# Substitutions in a minibinder against a PTS EIIB type-4 domain

The target is a PTS EIIB type-4 domain-containing protein from Bacillota.

Target sequence: MGKNFIRVDDRLIHGQIITKWAINLEIKNIVAIDDKTAANPMLKSIMTMSVPKNYKTYMCSMAESKEMIEKLDSEEGNNLIIVRFPSLLKELCRNEFRPQWINIGNVSKKEGAQYEITHNVFLSDADIEILEVLHGEGLKISFQLVPDTPLITWDKERHKYVRE

Starting binder, a 79-residue minibinder: GMSSKERLEKIREMLMGGDYEGYFKAVRELRDDIDRRYDEAGPDDEEKRKEILKEKAEVEKAAAKIVDDFLEKLRKEQQ

Predicted structure:
Amino acid sequence: MGKNFIRVDDRLIHGQIITKWAINLEIKNIVAIDDKTAANPMLKSIMTMSVPKNYKTYMCSMAESKEMIEKLDSEEGNNLIIVRFPSLLKELCRNEFRPQWINIGNVSKKEGAQYEITHNVFLSDADIEILEVLHGEGLKISFQLVPDTPLITWDKERHKYVRE
Amino acid sequence: GMSSKERLEKIREMLMGGDYEGYFKAVRELRDDIDRRYDEAGPDDEEKRKEILKEKAEVEKAAAKIVDDFLEKLRKEQQ
Repeated sequence: MGKNFIRVDDRLIHGQIITKWAINLEIKNIVAIDDKTAANPMLKSIMTMSVPKNYKTYMCSMAESKEMIEKLDSEEGNNLIIVRFPSLLKELCRNEFRPQWINIGNVSKKEGAQYEITHNVFLSDADIEILEVLHGEGLKISFQLVPDTPLITWDKERHKYVRE
Repeated sequence: GMSSKERLEKIREMLMGGDYEGYFKAVRELRDDIDRRYDEAGPDDEEKRKEILKEKAEVEKAAAKIVDDFLEKLRKEQQ
């Protein structure tokens, strides 16, 4: 009966950042969802080495993730769920899955990403639309690289990027 | 023998050079050696154990950075 937290980070796992969040949120399990990484056993093993052994780390595909999260939801302990891009959030939150919050931690600038929300987060029009859907469903969305980063919320920032 | 710092440098060289089996073995051996030294110090030598735990924390931090740097290298090569 633990809490679920979703983080978007296009690096997937960055050991020191993930550890700071894991301590702050009292995480037991880390679930990293990335189809390419899940298909590469060597990469999975190497990425796991950057996470302290006291956290259970699962590297799975999006298809595998729903059953994995369901299993962990039936157990005690908090879960940190990580995806690389905002575009994955709609599928992850489908079927009334309701995380405690969604943290957009790091999204590097790429083609079509014209909106700089923070120094670490660059979003496209498509990304903005996804955040609006999730916000309309009542999901809390924040922008923090690490827990010490001053809190920025989509609720407060959205007026800058969305016409009414 | 080699210091933890010198071992970490060789560990970095193994990972960056693609010697993954050597990398995993060297990391495991470094961690095991630190744990062995902690156990051998005994519970009565608290100052020695505190020093070893500080070293362990520094080693784990450095090992995580080595992996982060390697993953960054892979990401740049795919761009």

Every structure and outcome below is a computational prediction, and none comes from an assay.

The site centres on a largely nonpolar target helix bearing M42, S45, I46, M47, M49 and S50, with H14, G15 and Q16 nearby. The binder meets it with L15 from helix 1, with Y20, Y23, F24 and V27 from helix 2, and with one face of helix 3, where D68 hydrogen-bonds to target H14 and the backbone of G15. Each mutant is built on the incumbent, the best design so far, and compared with it.

## A64V

After A64V, the predicted affinity is lower. Binder A64, in helix 3, rests against target S50, and valine touches G15 as well. The added contact brings no benefit, and the contacts alone do not explain the loss.

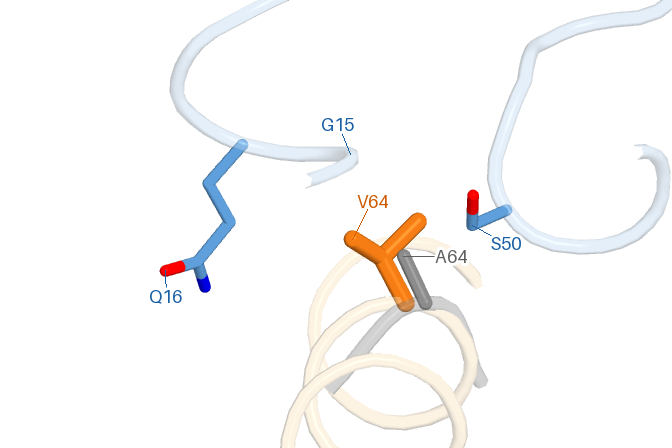
A64V beside target G15, Q16 and S50, with the old side chain gray, the new one orange and target residues blue. Only one of the repeated predictions is pictured each time, with dashes for its possible hydrogen bonds; a bond that most other predictions lack is treated as absent in the text.

## K61Q

Judged against the incumbent, K61Q has a modelled hold that is neither firmer nor looser. The helix 3 lysine lies against target Q16, whereas glutamine only grazes it. That contact and the positive charge appear to matter little.

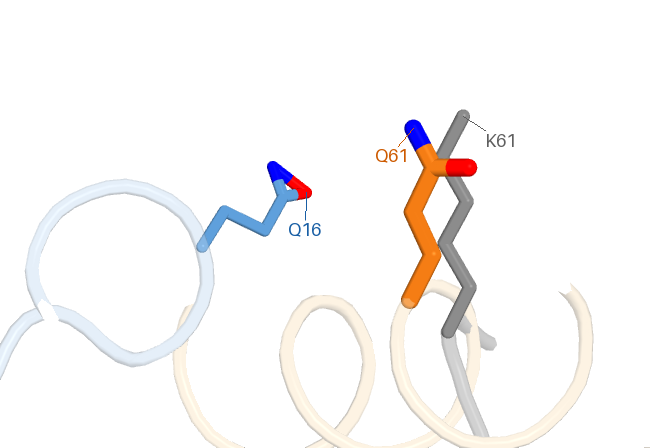
K61Q with target Q16.

## L15F

For L15F, the computed verdict is a greatly impaired binder. The helix 1 leucine sits against target I46, and the mutant cannot be placed reliably on the target. Phenylalanine is also hydrophobic, so its broad, rigid ring is the likely problem.

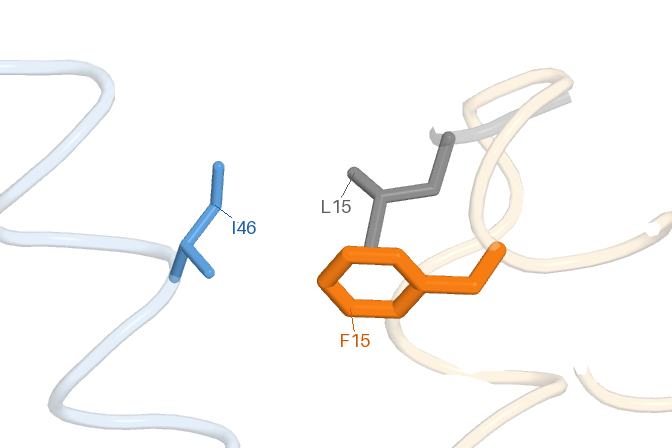
L15F with target I46.

## V67I

Here we examine V67I, which diminishes predicted binding. Binder V67, in helix 3, fits against target I46 and S50. With isoleucine the binding arrangement becomes uncertain, suggesting little room for even one more carbon.

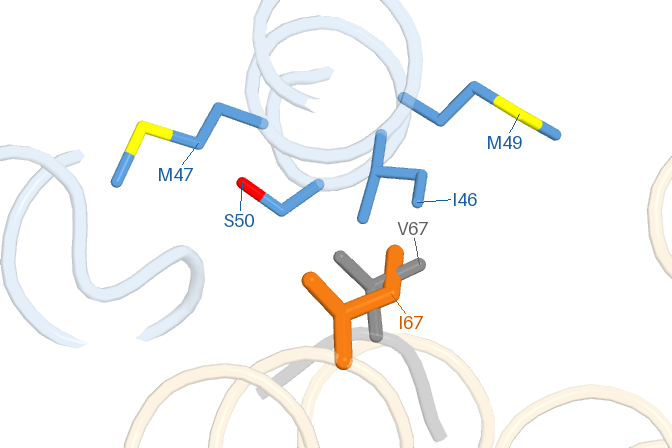
V67I among target I46, M47, M49 and S50.

## A64I

After A64I, the expected affinity is about the same. Isoleucine keeps alanine's contact with target S50 and adds G15 and P52, while binder D68 gains a hydrogen bond to the Q16 backbone. These additions may offset a cost that valine also pays, but neither larger residue beats alanine, which stays.

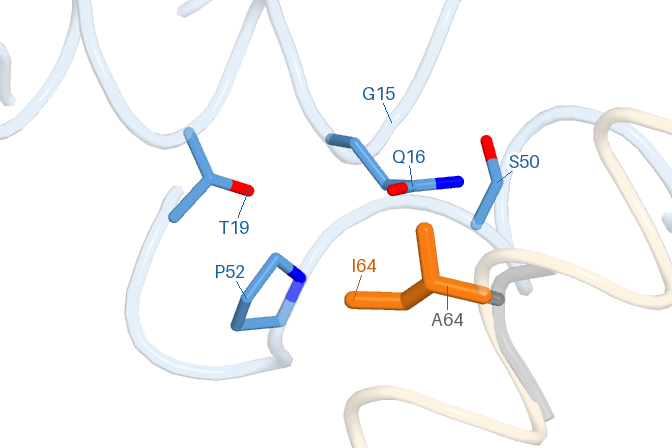
A64I among target G15, Q16, T19, S50 and P52.

## V67Y

Against the incumbent, V67Y has a far looser predicted hold. Valine's fit against target I46 and S50 gives way to a complex that cannot be modelled with confidence. Together with V67I, this points to a tight space where more bulk costs more.

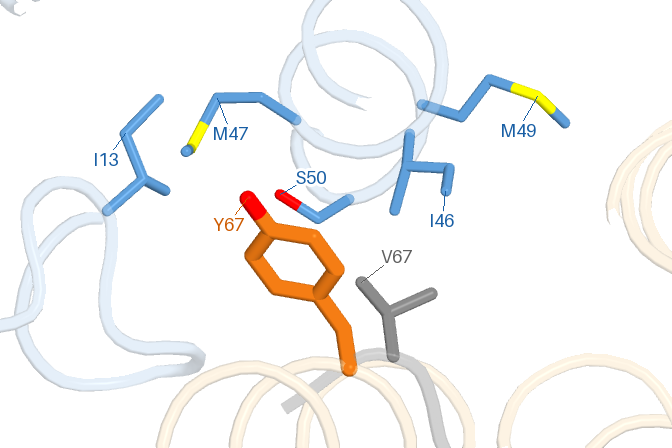
V67Y among target I13, I46, M47, M49 and S50.

## R75M

The computed verdict on R75M is an impaired binder. Binder R75, late in helix 3, only brushes target R11, yet methionine leaves the binder's placement in doubt. So light a contact does not account for the result.

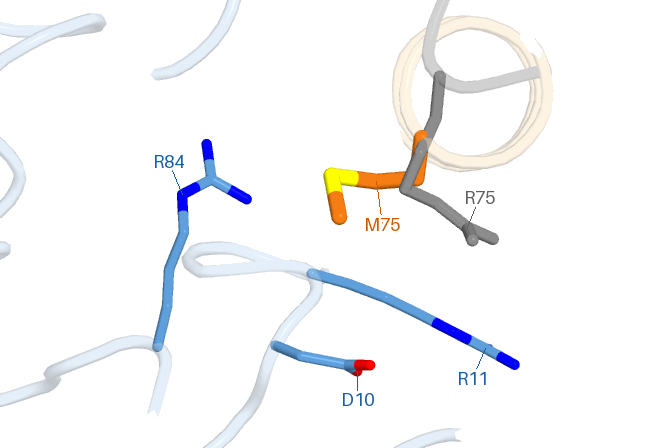
R75M near target D10, R11 and R84.

## R75W

Next is R75W, which leaves predicted binding essentially unaffected. Where arginine skims target R11, the large indole ring lies against R11, M47 and R84. A positive charge therefore seems dispensable here, but the wider contact yields no net gain, and arginine stays.

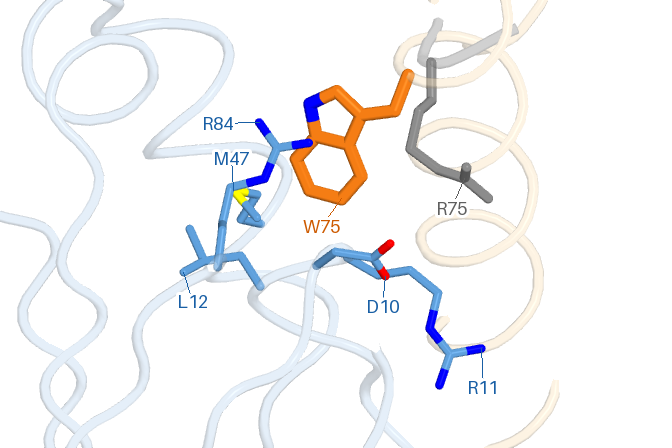
R75W near target D10, R11, L12, M47 and R84.

## F24W

After F24W, the modelled affinity is much lower. Binder F24, in helix 2, spans target M42, S45, I46 and M49. The tryptophan mutant has no dependable binding position, perhaps because its double ring overfills a surface that phenylalanine already matches.

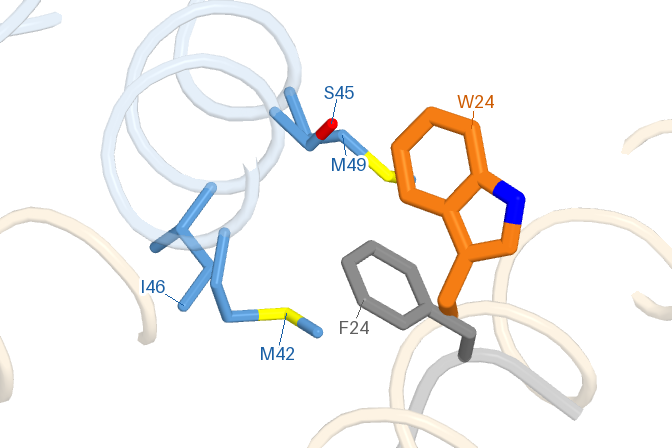
F24W with target M42, S45, I46 and M49.

## F24N

Relative to the incumbent, F24N is predicted to hold the target more loosely. A small polar amide replaces the ring covering M42, S45, I46 and M49, and the docking is again uncertain. The position seems to need both the size and the nonpolar character of phenylalanine.

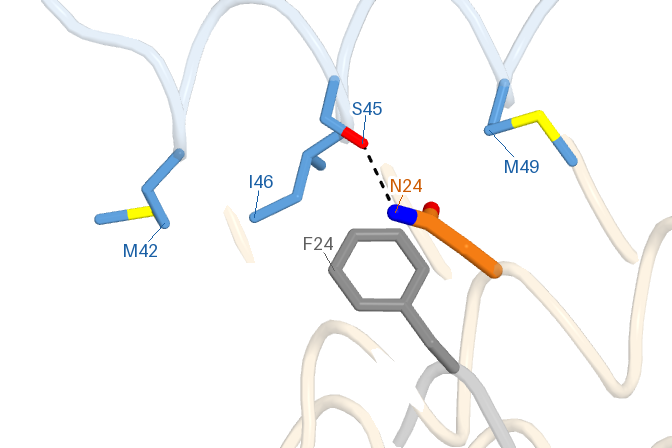
F24N with target M42, S45, I46 and M49.

## A63I

For A63I, the computed verdict is an improved binder. Alanine at this helix 3 position has no consistent target contact, and isoleucine only just reaches M49 and S50.

The larger changes lie elsewhere. Binder R31 now meets target K53, binder D32 forms a salt bridge with that lysine, and binder D68 hydrogen-bonds to the Q16 backbone, while binder A64 leaves S50. The isoleucine may act indirectly, by adjusting how the helices sit on the target. A63I is carried forward.

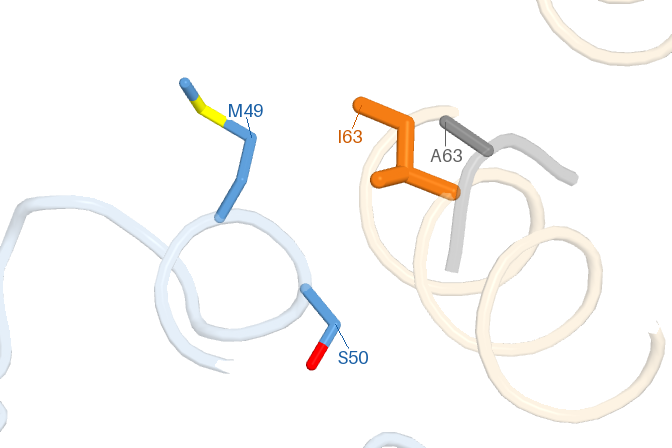
A63I with target M49 and S50.

## V27E

Now consider V27E, which sharply diminishes predicted binding. The helix 2 valine lies against target M49, and no trustworthy arrangement emerges with glutamate. Burying a carboxylate against methionine would probably cost it its water without supplying a charged partner.

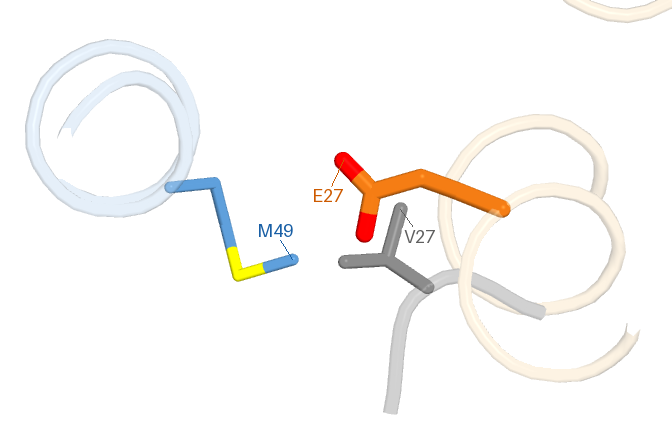
V27E with target M49.

## F70Y

After F70Y, the predicted affinity is higher. Both rings at this helix 3 position lean on target I46, and the added hydroxyl makes no identified bond to the target, so the contacts leave the gain unexplained. The incumbent now carries A63I and F70Y.

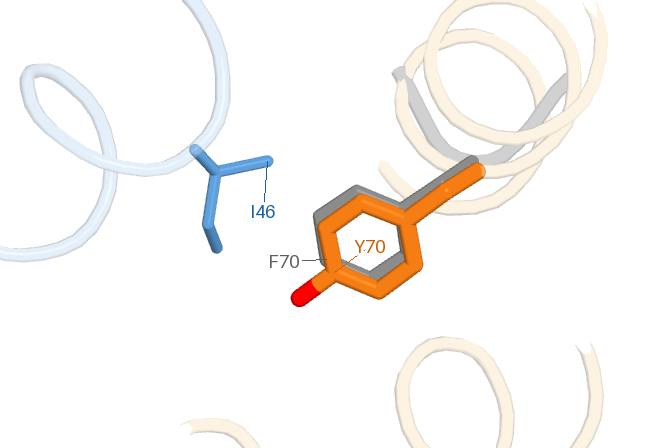
F70Y with target I46.

## E60V

Judged against the incumbent, E60V has a looser modelled hold. Glutamate and valine at this helix 3 position both touch target P52. Elsewhere, binder R31 gains a hydrogen bond to the S50 backbone and binder K61 reaches T19, but binder Y23 loses M49 and binder A64 loses G15 and Q16. The binder appears to shift, giving up more than it gains.

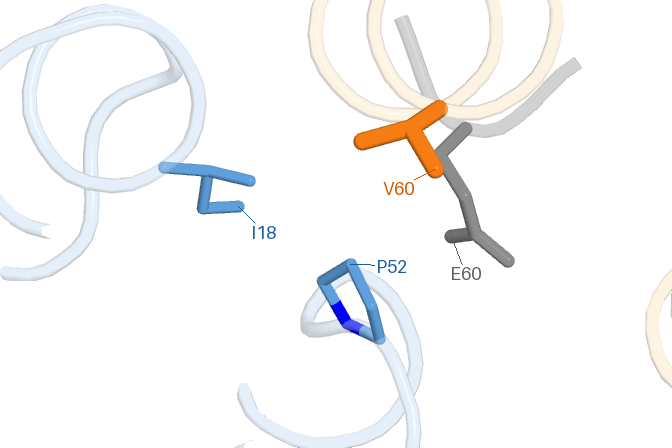
E60V near target I18 and P52.

## R31E

The computed verdict on R31E is a severely impaired binder. In the incumbent, R31 of helix 2 hydrogen-bonds to the backbone of target M49 and V51. Glutamate cannot donate such bonds to carbonyl oxygens, which may be why the mutant has no well-defined place on the target.

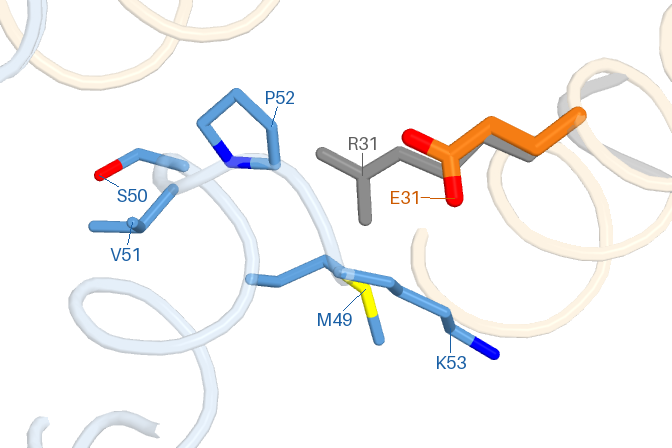
R31E, laid onto the earlier design's pose, with target M49, S50, V51, P52 and K53.

## Y23F

Here we examine Y23F, which enhances predicted binding. The helix 2 ring rests on target M49 before and after. Removing the hydroxyl plausibly spares a polar group from partial burial, although the contacts do not establish this. Y23F joins A63I and F70Y in the incumbent.

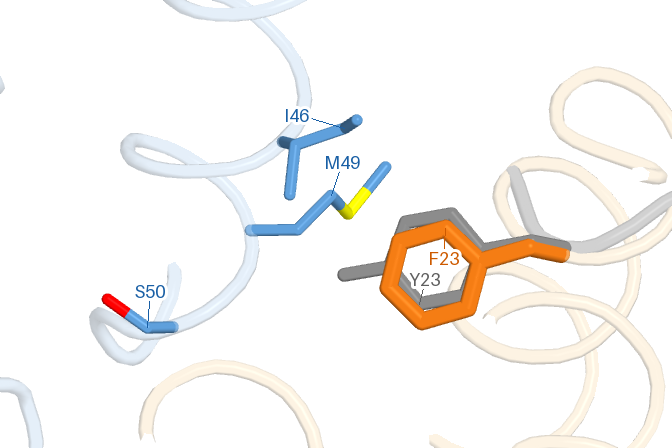
Y23F with target I46, M49 and S50.

## Y70F

After Y70F, the expected affinity is about the same. This restores the original phenylalanine, and either ring contacts target I46. The earlier advantage of tyrosine does not show with F23 present, so the hydroxyl looks inessential. The incumbent keeps Y70.

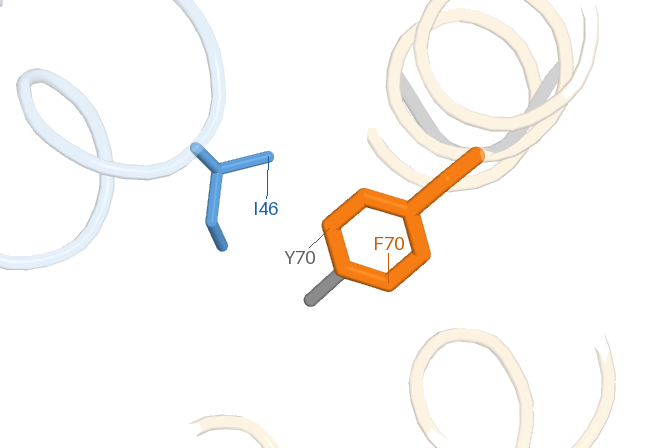
Y70F with target I46.

## R31Y

Compared with the incumbent, R31Y has a much looser predicted hold. Arginine's bonds to the M49 and V51 backbone disappear, and tyrosine finds no lasting target contact. Binder D32 and D35 also lose their salt bridges to K53, and binder E60 leaves P52.

In exchange, binder A64 touches S50, and binder R75 gains a salt bridge to D10 and a hydrogen bond to S108, but these evidently do not compensate. Both substitutions at position 31 suggest that arginine anchors this end of the interface.

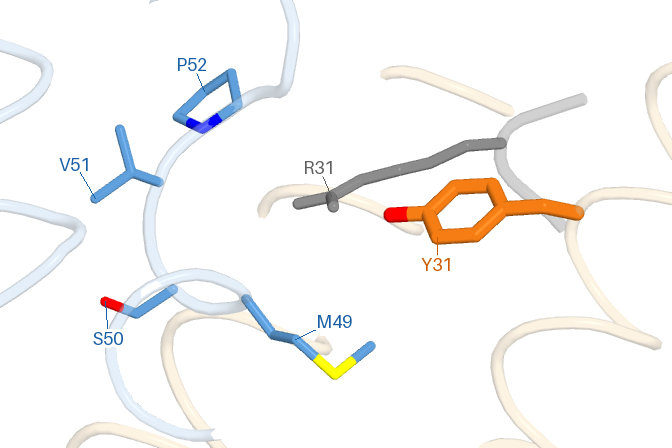
R31Y with target M49, S50, V51 and P52.

## The resulting design

The best design overall carries Y23F, A63I and F70Y. It is predicted to bind far better than the starting binder, and its interface is modelled with confidence.

Final sequence: GMSSKERLEKIREMLMGGDYEGFFKAVRELRDDIDRRYDEAGPDDEEKRKEILKEKAEVEKAIAKIVDDYLEKLRKEQQ

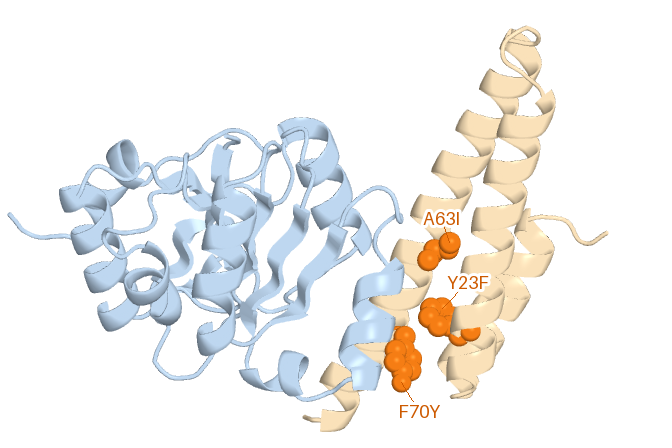
The whole final complex, with the target pale blue, the binder pale orange and side chains that differ from the start as orange spheres.

## What this target wants from a binder

The predictions favor a closely fitted nonpolar surface around target I46 and M49. On the binder, that means leucine at 15, phenylalanine at 23 and 24, valine at 27 and 67, and either aromatic ring tested at 70. Isoleucine is favored over alanine at 63, at the edge of this patch. Binder Y20 and L71 complete the surface, though neither is varied here.

Around the patch, the models favor arginine at 31 to bond with the M49 and V51 backbone, and glutamate over valine at 60. Binder D32 and D35 pair with target K53, and binder D68 bonds to H14, G15 and Q16, but these roles rest on modelled contacts alone.

The predictions argue against extra bulk at 15, 24 and 67, a small polar residue at 24, a negative charge at 27, and replacing R31. Larger nonpolar residues at 64 and 75 are at best neutral, so more contact does not by itself mean better predicted binding.